Engineer: The target is a DUF3347 domain-containing protein from Balneolaceae.

Target sequence: MKTILTLTLLSLISFSATAQHEHQGDHQNHQQAEMQEAHRHTQHLDTLIHHYMDAKNALVQDDFESAKASMQAFADEVHSSSEMNQHEEHAEKHEKHHSNMVVAVEEASAAENIEELRAAFQKVSKELITAVENQGYDGTLYKQYCPMYEGGSNWLSKKEEVENPFYGQAMHSCGDAVEEISQP

Starting minibinder: SELERKYVELVEKALELVPEEKLIRFMEGFAKHMGKKLEDVTVSEAVKILEKIIEFLEALKRR

Modelled complex:
Amino acid sequence: MKTILTLTLLSLISFSATAQHEHQGDHQNHQQAEMQEAHRHTQHLDTLIHHYMDAKNALVQDDFESAKASMQAFADEVHSSSEMNQHEEHAEKHEKHHSNMVVAVEEASAAENIEELRAAFQKVSKELITAVENQGYDGTLYKQYCPMYEGGSNWLSKKEEVENPFYGQAMHSCGDAVEEISQP
Amino acid sequence: SELERKYVELVEKALELVPEEKLIRFMEGFAKHMGKKLEDVTVSEAVKILEKIIEFLEALKRR
């Protein structure tokens, strides 16, 4: 009995003591460069999400003009980020994901009515969800789902309460809060 | 069986509200949420799905 208690206590303690010991000068310079790039990616994603949420909220209100203006701002941010992408080791996956997003925002820019804009918004939502799931987001987001739009469609919301951007005022509550996908 | 009879009854009710092609698309959306193809949905699951679809479509009509 006494021996079991001693073993369990030892296993819990330690183990913060670790590899902060090597190459302190080089390590700091390398970490500083990685932190600066992470801040830039975070700022880009924050800007995309801001414009996305404005578009979503306008679609919830059946407001085509506001939704299109917000999607244009989103598209402008997508296009500006194309010029910043340099990582060769991820080039093929980045190129496909980015290409899908570029096609989706061009469709949104070309939309002449709310039905066309909602179709583009579905595609933008899919690519933005992928970006959030891969990169993470410093804030709370909910991936929501409506099974009744185009064979099932996801979107992102800052609210757990479902307000459907695909059906708008006709049906605010079609959907489920599927999962929380952000870090506090 | 009673479950199968209820399924048929709900399909008939849903087809009064929307065309068959739309109904199939709605059911596919629910199956996708379950991680399934529509062909793998059980009769018990299909009954629950149809009840939700009908509730949704009736709510749209009251608007």

Analyst: Every structure and effect here comes from a computed prediction of the interface, and none is measured.

Engineer: The binder's Phe56, in helix 3, rests against the target's Met148, Met171 and Cys174. Is Phe56Val harmful or helpful?

Analyst: Neither, the prediction suggests, so Phe56 stays. Valine loses Cys174 but still reaches both methionines, and a smaller hydrophobic side chain seems sufficient here.

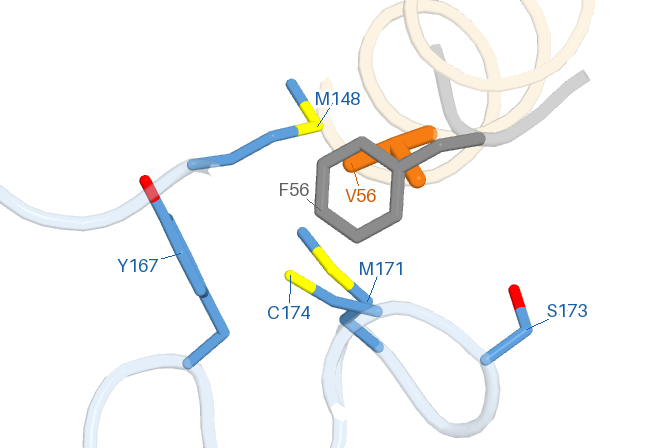
Phe56Val, with the old side chain gray, the new one orange, and target residues including Met148, Met171 and Cys174 blue. Throughout, dashed lines are the polar contacts of just the one model drawn; the text follows the consensus of the predictions, so the two can differ.

Engineer: Phe56Gly removes that same side chain altogether. Is this variant a stronger binder?

Analyst: No, it is predicted to bind about as well, and the starting design stands. Glycine only grazes the target's Met171, the binder shifts, and its Ile53 loses contact with the target's Met148. The contacts don't explain why this costs so little.

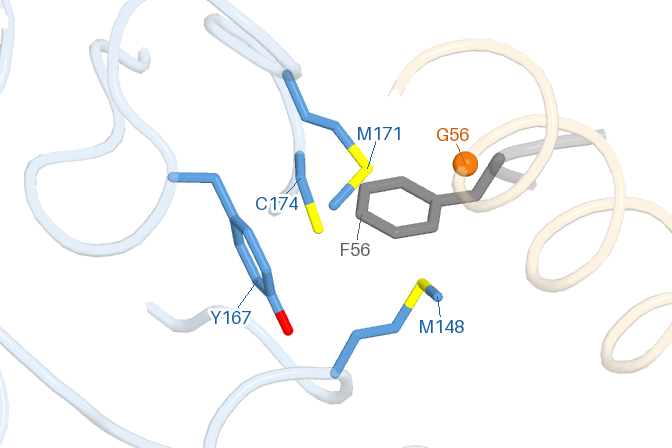
Phe56Gly with the target's Met148, Tyr167, Met171 and Cys174.

Engineer: Arg25, in the binder's helix 2, forms a salt bridge with the target's Glu150. Predict the consequence of Arg25Lys for target engagement.

Analyst: Stronger engagement is expected, making this the best design so far. Lysine keeps the positive charge but only brushes the target's Pro147, Glu150 and Gly151 in this model, so the contacts don't account for the gain.

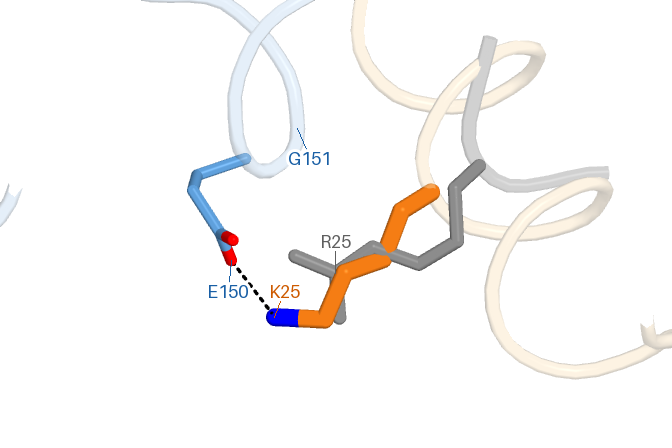
Arg25Lys beside the target's Glu150 and Gly151.

Engineer: I only have budget for variants that improve binding. The binder's Leu60, in helix 3, now lies against the target's Tyr167. Does Leu60Lys qualify?

Analyst: It doesn't; predicted binding drops sharply, so Leu60 stays. The binder can't be placed reliably on the target. Probably a charged amine is a poor substitute for leucine's hydrocarbon against this loop.

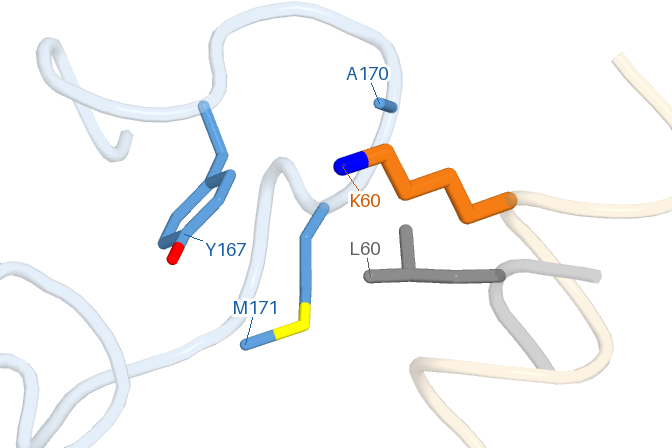
Leu60Lys with the target's Tyr167, Ala170 and Met171.

Engineer: Gly29, in the binder's helix 2, makes a backbone hydrogen bond to Tyr145 on a target strand. Is Gly29Leu harmful or helpful?

Analyst: Very harmful, according to the prediction, and glycine is kept. No dependable bound structure emerges. Having no side chain, glycine likely lets the helix approach closely enough for that bond, leaving no room for leucine.

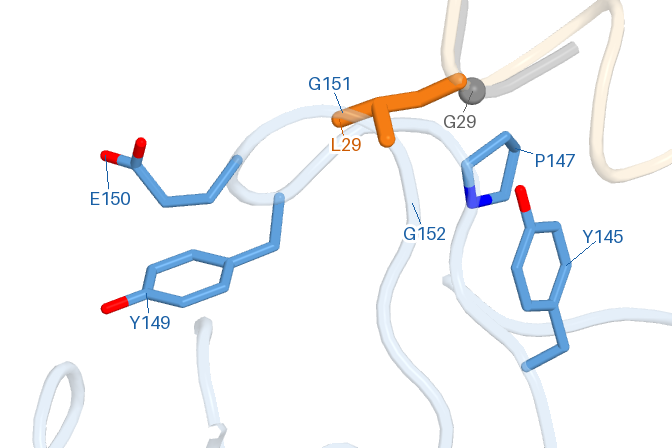
Gly29Leu laid onto the earlier design's pose, with target residues including Tyr145, Pro147 and Gly151.

Engineer: One turn along, the binder's His33 touches the target's Tyr145 and Ala177. Is the His33Gln variant a stronger binder?

Analyst: Yes, it is modelled as stronger, and Gln33 joins Lys25 in the best design so far. Glutamine stays against Tyr145 and gives up Ala177. Its flexible polar side chain may fit these strands better than a rigid ring, though the contacts alone don't show why.

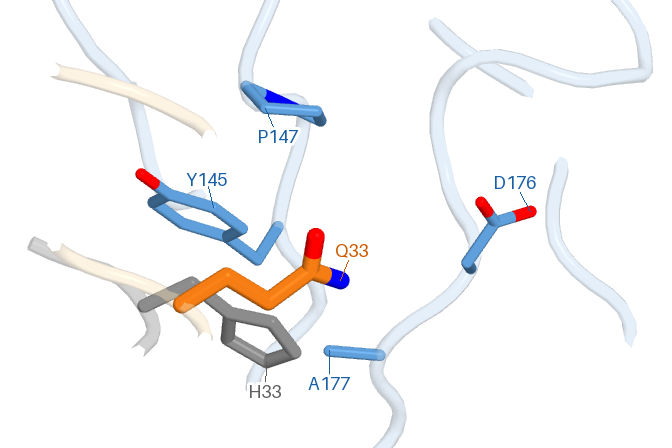
His33Gln with the target's Tyr145, Pro147, Asp176 and Ala177.

Engineer: Ile53, in the binder's helix 3, leans on the target's Met148. What does Ile53Trp do to target engagement?

Analyst: Much weaker engagement is predicted, so isoleucine remains. The variant has no trustworthy placement. Several binder side chains already surround Met148, and tryptophan's double ring is probably too large to fit among them.

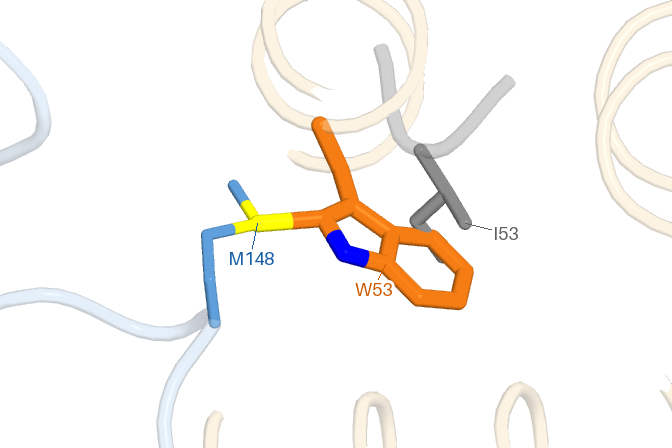
Ile53Trp beside the target's Met148.

Engineer: With Gln33 in place, the binder's Gly29 still hydrogen-bonds through its backbone to the target's Tyr145. Does Gly29Leu qualify for my budget in this design?

Analyst: It doesn't; computed binding again falls steeply, with no reliable complex, and Gly29 stays. Changing the neighbor at 33 apparently makes no extra room for leucine.

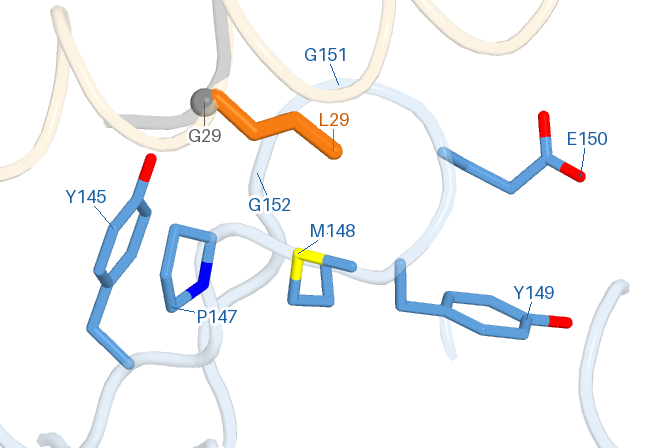
Gly29Leu overlaid on the earlier design's pose, with target residues including Tyr145, Pro147 and Met148.

Engineer: Phe26, in the binder's helix 2, sits against the target's Met148. Is Phe26Lys harmful or helpful?

Analyst: Helpful, by the prediction, and the best design so far now carries Arg25Lys/Phe26Lys/His33Gln. Lysine still lies along Met148 and adds a hydrogen bond to its backbone. Its hydrocarbon stem can cover methionine while its amine reaches a loop carbonyl, which phenylalanine cannot bond with. That plausibly outweighs a lost contact between the binder's Phe56 and the target's Tyr167.

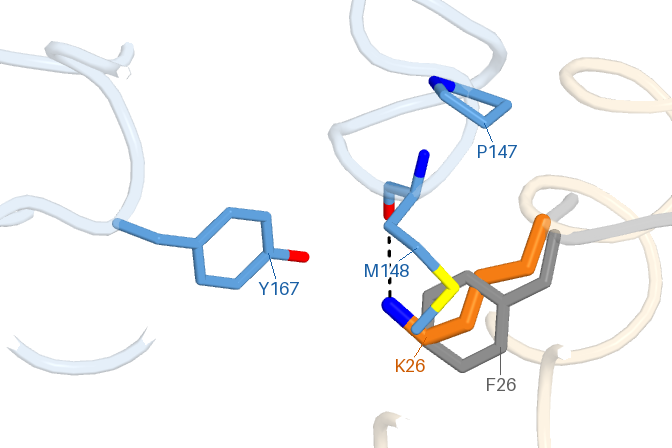
Phe26Lys with the target's Pro147, Met148 and Tyr167.

Engineer: The binder's Phe56 now contacts the target's Met148 and Met171. Is the Phe56Gln variant a stronger binder?

Analyst: No, it is predicted to be far weaker, and Phe56 is retained. Its bound position is uncertain. Since valine and glycine are tolerated in the starting design, the trouble may be a polar amide between methionines, although this later design could also depend more on the ring.

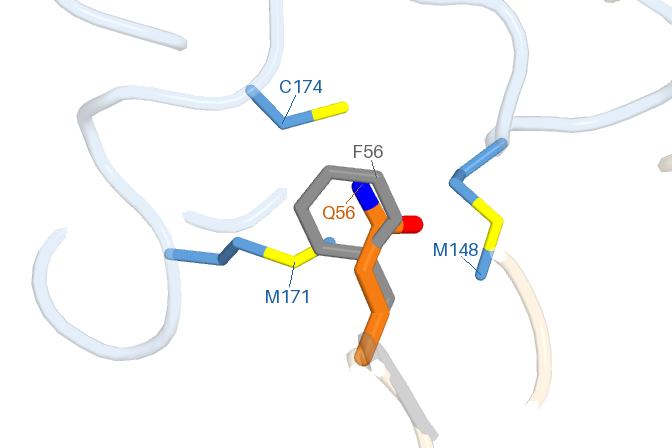
Phe56Gln laid onto the earlier design's pose, with the target's Met148, Met171 and Cys174.

Engineer: Phe30, in the binder's helix 2, covers the target's Pro147 and Met148. Predict the consequence of Phe30Asp.

Analyst: Engagement is expected to be much weaker, so Phe30 stays. No convincing complex forms in the model. Aspartate removes a broad nonpolar surface and would probably bury a negative charge against side chains that cannot compensate for it.

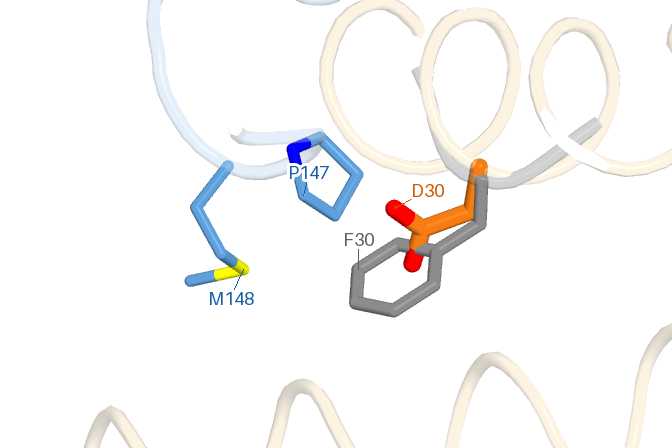
Phe30Asp overlaid on the earlier design's pose, with the target's Pro147 and Met148.

Engineer: The binder's Leu60 now nestles against the target's Tyr167, Ala170 and Met171. Does Leu60Phe earn a place in my budget?

Analyst: It doesn't; predicted binding goes down, and leucine is kept. The binder shifts, and phenylalanine holds on to Ala170 alone. Taken with the lysine result, this suggests that the site needs a suitable shape as well as a hydrophobic side chain.

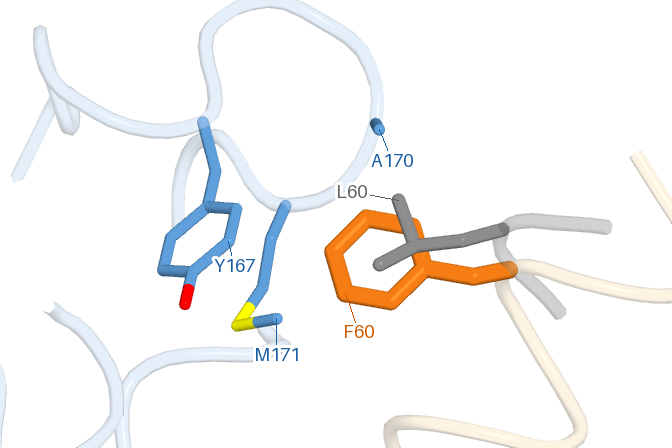
Leu60Phe with the target's Tyr167, Ala170 and Met171.

Engineer: The binder's Ile53 still touches the target's Met148. Is Ile53Tyr harmful or helpful?

Analyst: Severely harmful in the prediction, so Ile53 stays. There is no reliable structure to inspect, but tyrosine and tryptophan fare alike, which points to a space too tight for large aromatic rings.

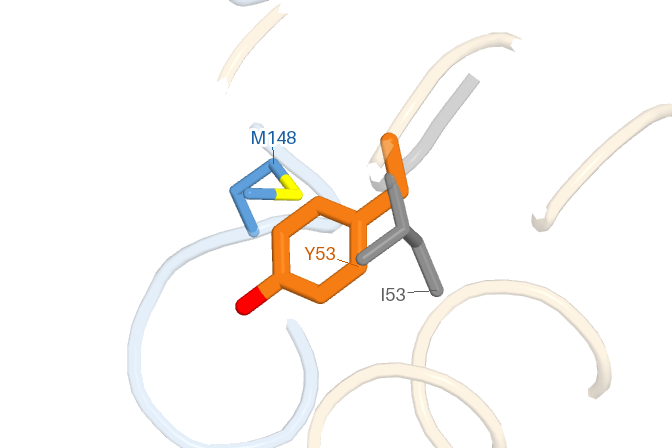
Ile53Tyr laid onto the earlier design's pose, beside the target's Met148.

Engineer: Back at the binder's Phe56, against the target's Met148 and Met171, does Phe56Lys give a stronger binder?

Analyst: No, it is modelled as much weaker, and phenylalanine remains. The binder finds no clear placement. As with glutamine, a polar end group probably gives up water without gaining a partner among the methionines.

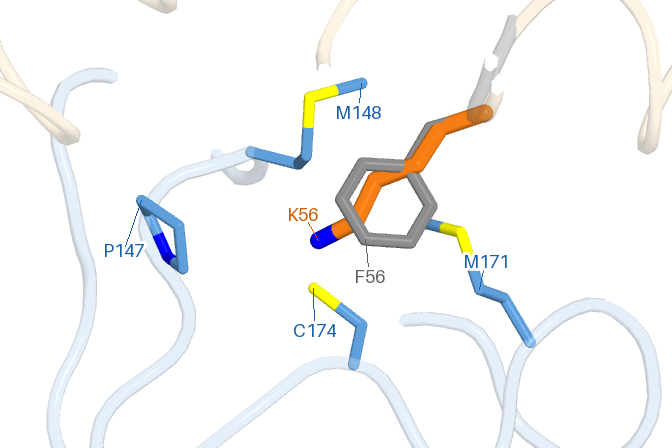
Phe56Lys overlaid on the earlier design's pose, with the target's Pro147, Met148, Met171 and Cys174.

Engineer: Lys32, in the binder's helix 2, lies against the target's Tyr145. What should I expect from Lys32Leu?

Analyst: Essentially no change in predicted engagement, so Lys32 stays. Leucine only skims the target's Tyr145 and Gly151. Losing the charge and loosening the contact make little difference, suggesting that this position contributes little.

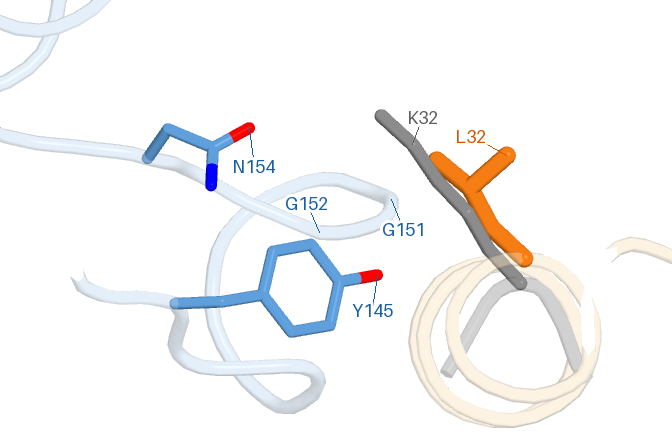
Lys32Leu with the target's Tyr145, Gly151, Gly152 and Asn154.

Engineer: The binder's Lys26 rests on the target's Met148 and hydrogen-bonds to its backbone. Does Lys26Arg qualify as an improvement?

Analyst: It doesn't; computed binding goes down, and Lys26 is kept. Arginine preserves both interactions and adds a hydrogen bond to the target's Tyr167, so the contacts don't explain the decline. Its bulkier tip may fit less comfortably.

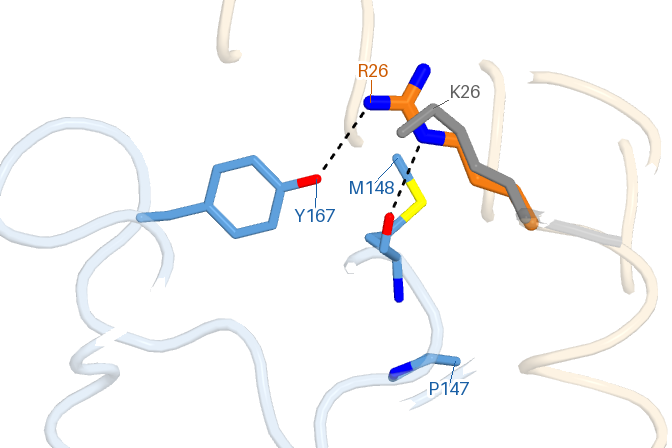
Lys26Arg with the target's Pro147, Met148 and Tyr167.

Engineer: Which design comes out best overall?

Analyst: Arg25Lys/Phe26Lys/His33Gln, which is predicted to bind far better than the start, with a confidently modelled interface.

Final sequence: SELERKYVELVEKALELVPEEKLIKKMEGFAKQMGKKLEDVTVSEAVKILEKIIEFLEALKRR

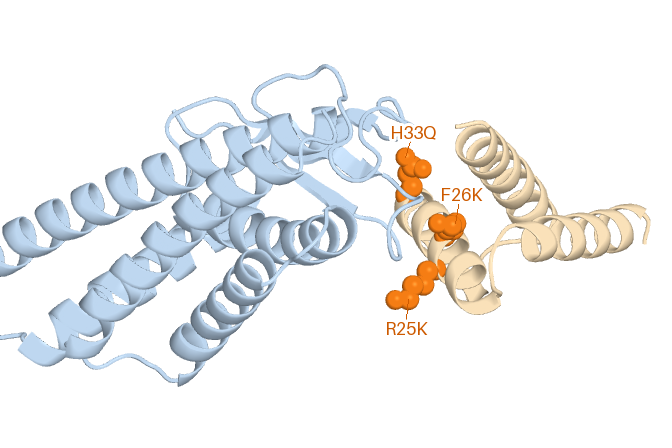
The whole final complex, with the target pale blue, the binder pale orange and the side chains of Arg25Lys/Phe26Lys/His33Gln as orange spheres.

Engineer: What does this target want from a binder?

Analyst: The predictions favor a snug nonpolar surround for the target's Met148, supplied by the binder's Phe30, Ile53, Phe56 and Leu57, though Leu57 is never varied here. Leucine at binder position 60 extends that surface to the target's Tyr167, Ala170 and Met171. Glycine is favored at binder position 29, where the backbone meets the target's Tyr145.

Around that center, they favor flexible polar side chains. In the final model, the binder's Lys26 bonds to the backbone of the target's Met148, its Lys25 forms a salt bridge with the target's Glu150, and its Gln33 hydrogen-bonds to the target's Asp176. The latter two interactions are absent when those mutations first appear, so they are less certain. Lysine outperforms arginine at both 25 and 26.

On the binder, the predictions argue against leucine's bulk at 29, large aromatic rings at 53 and 60, and charge at 30, 56 or 60. Position 56 tolerates a smaller residue in the starting design, but even uncharged glutamine is strongly disfavored there in the final one.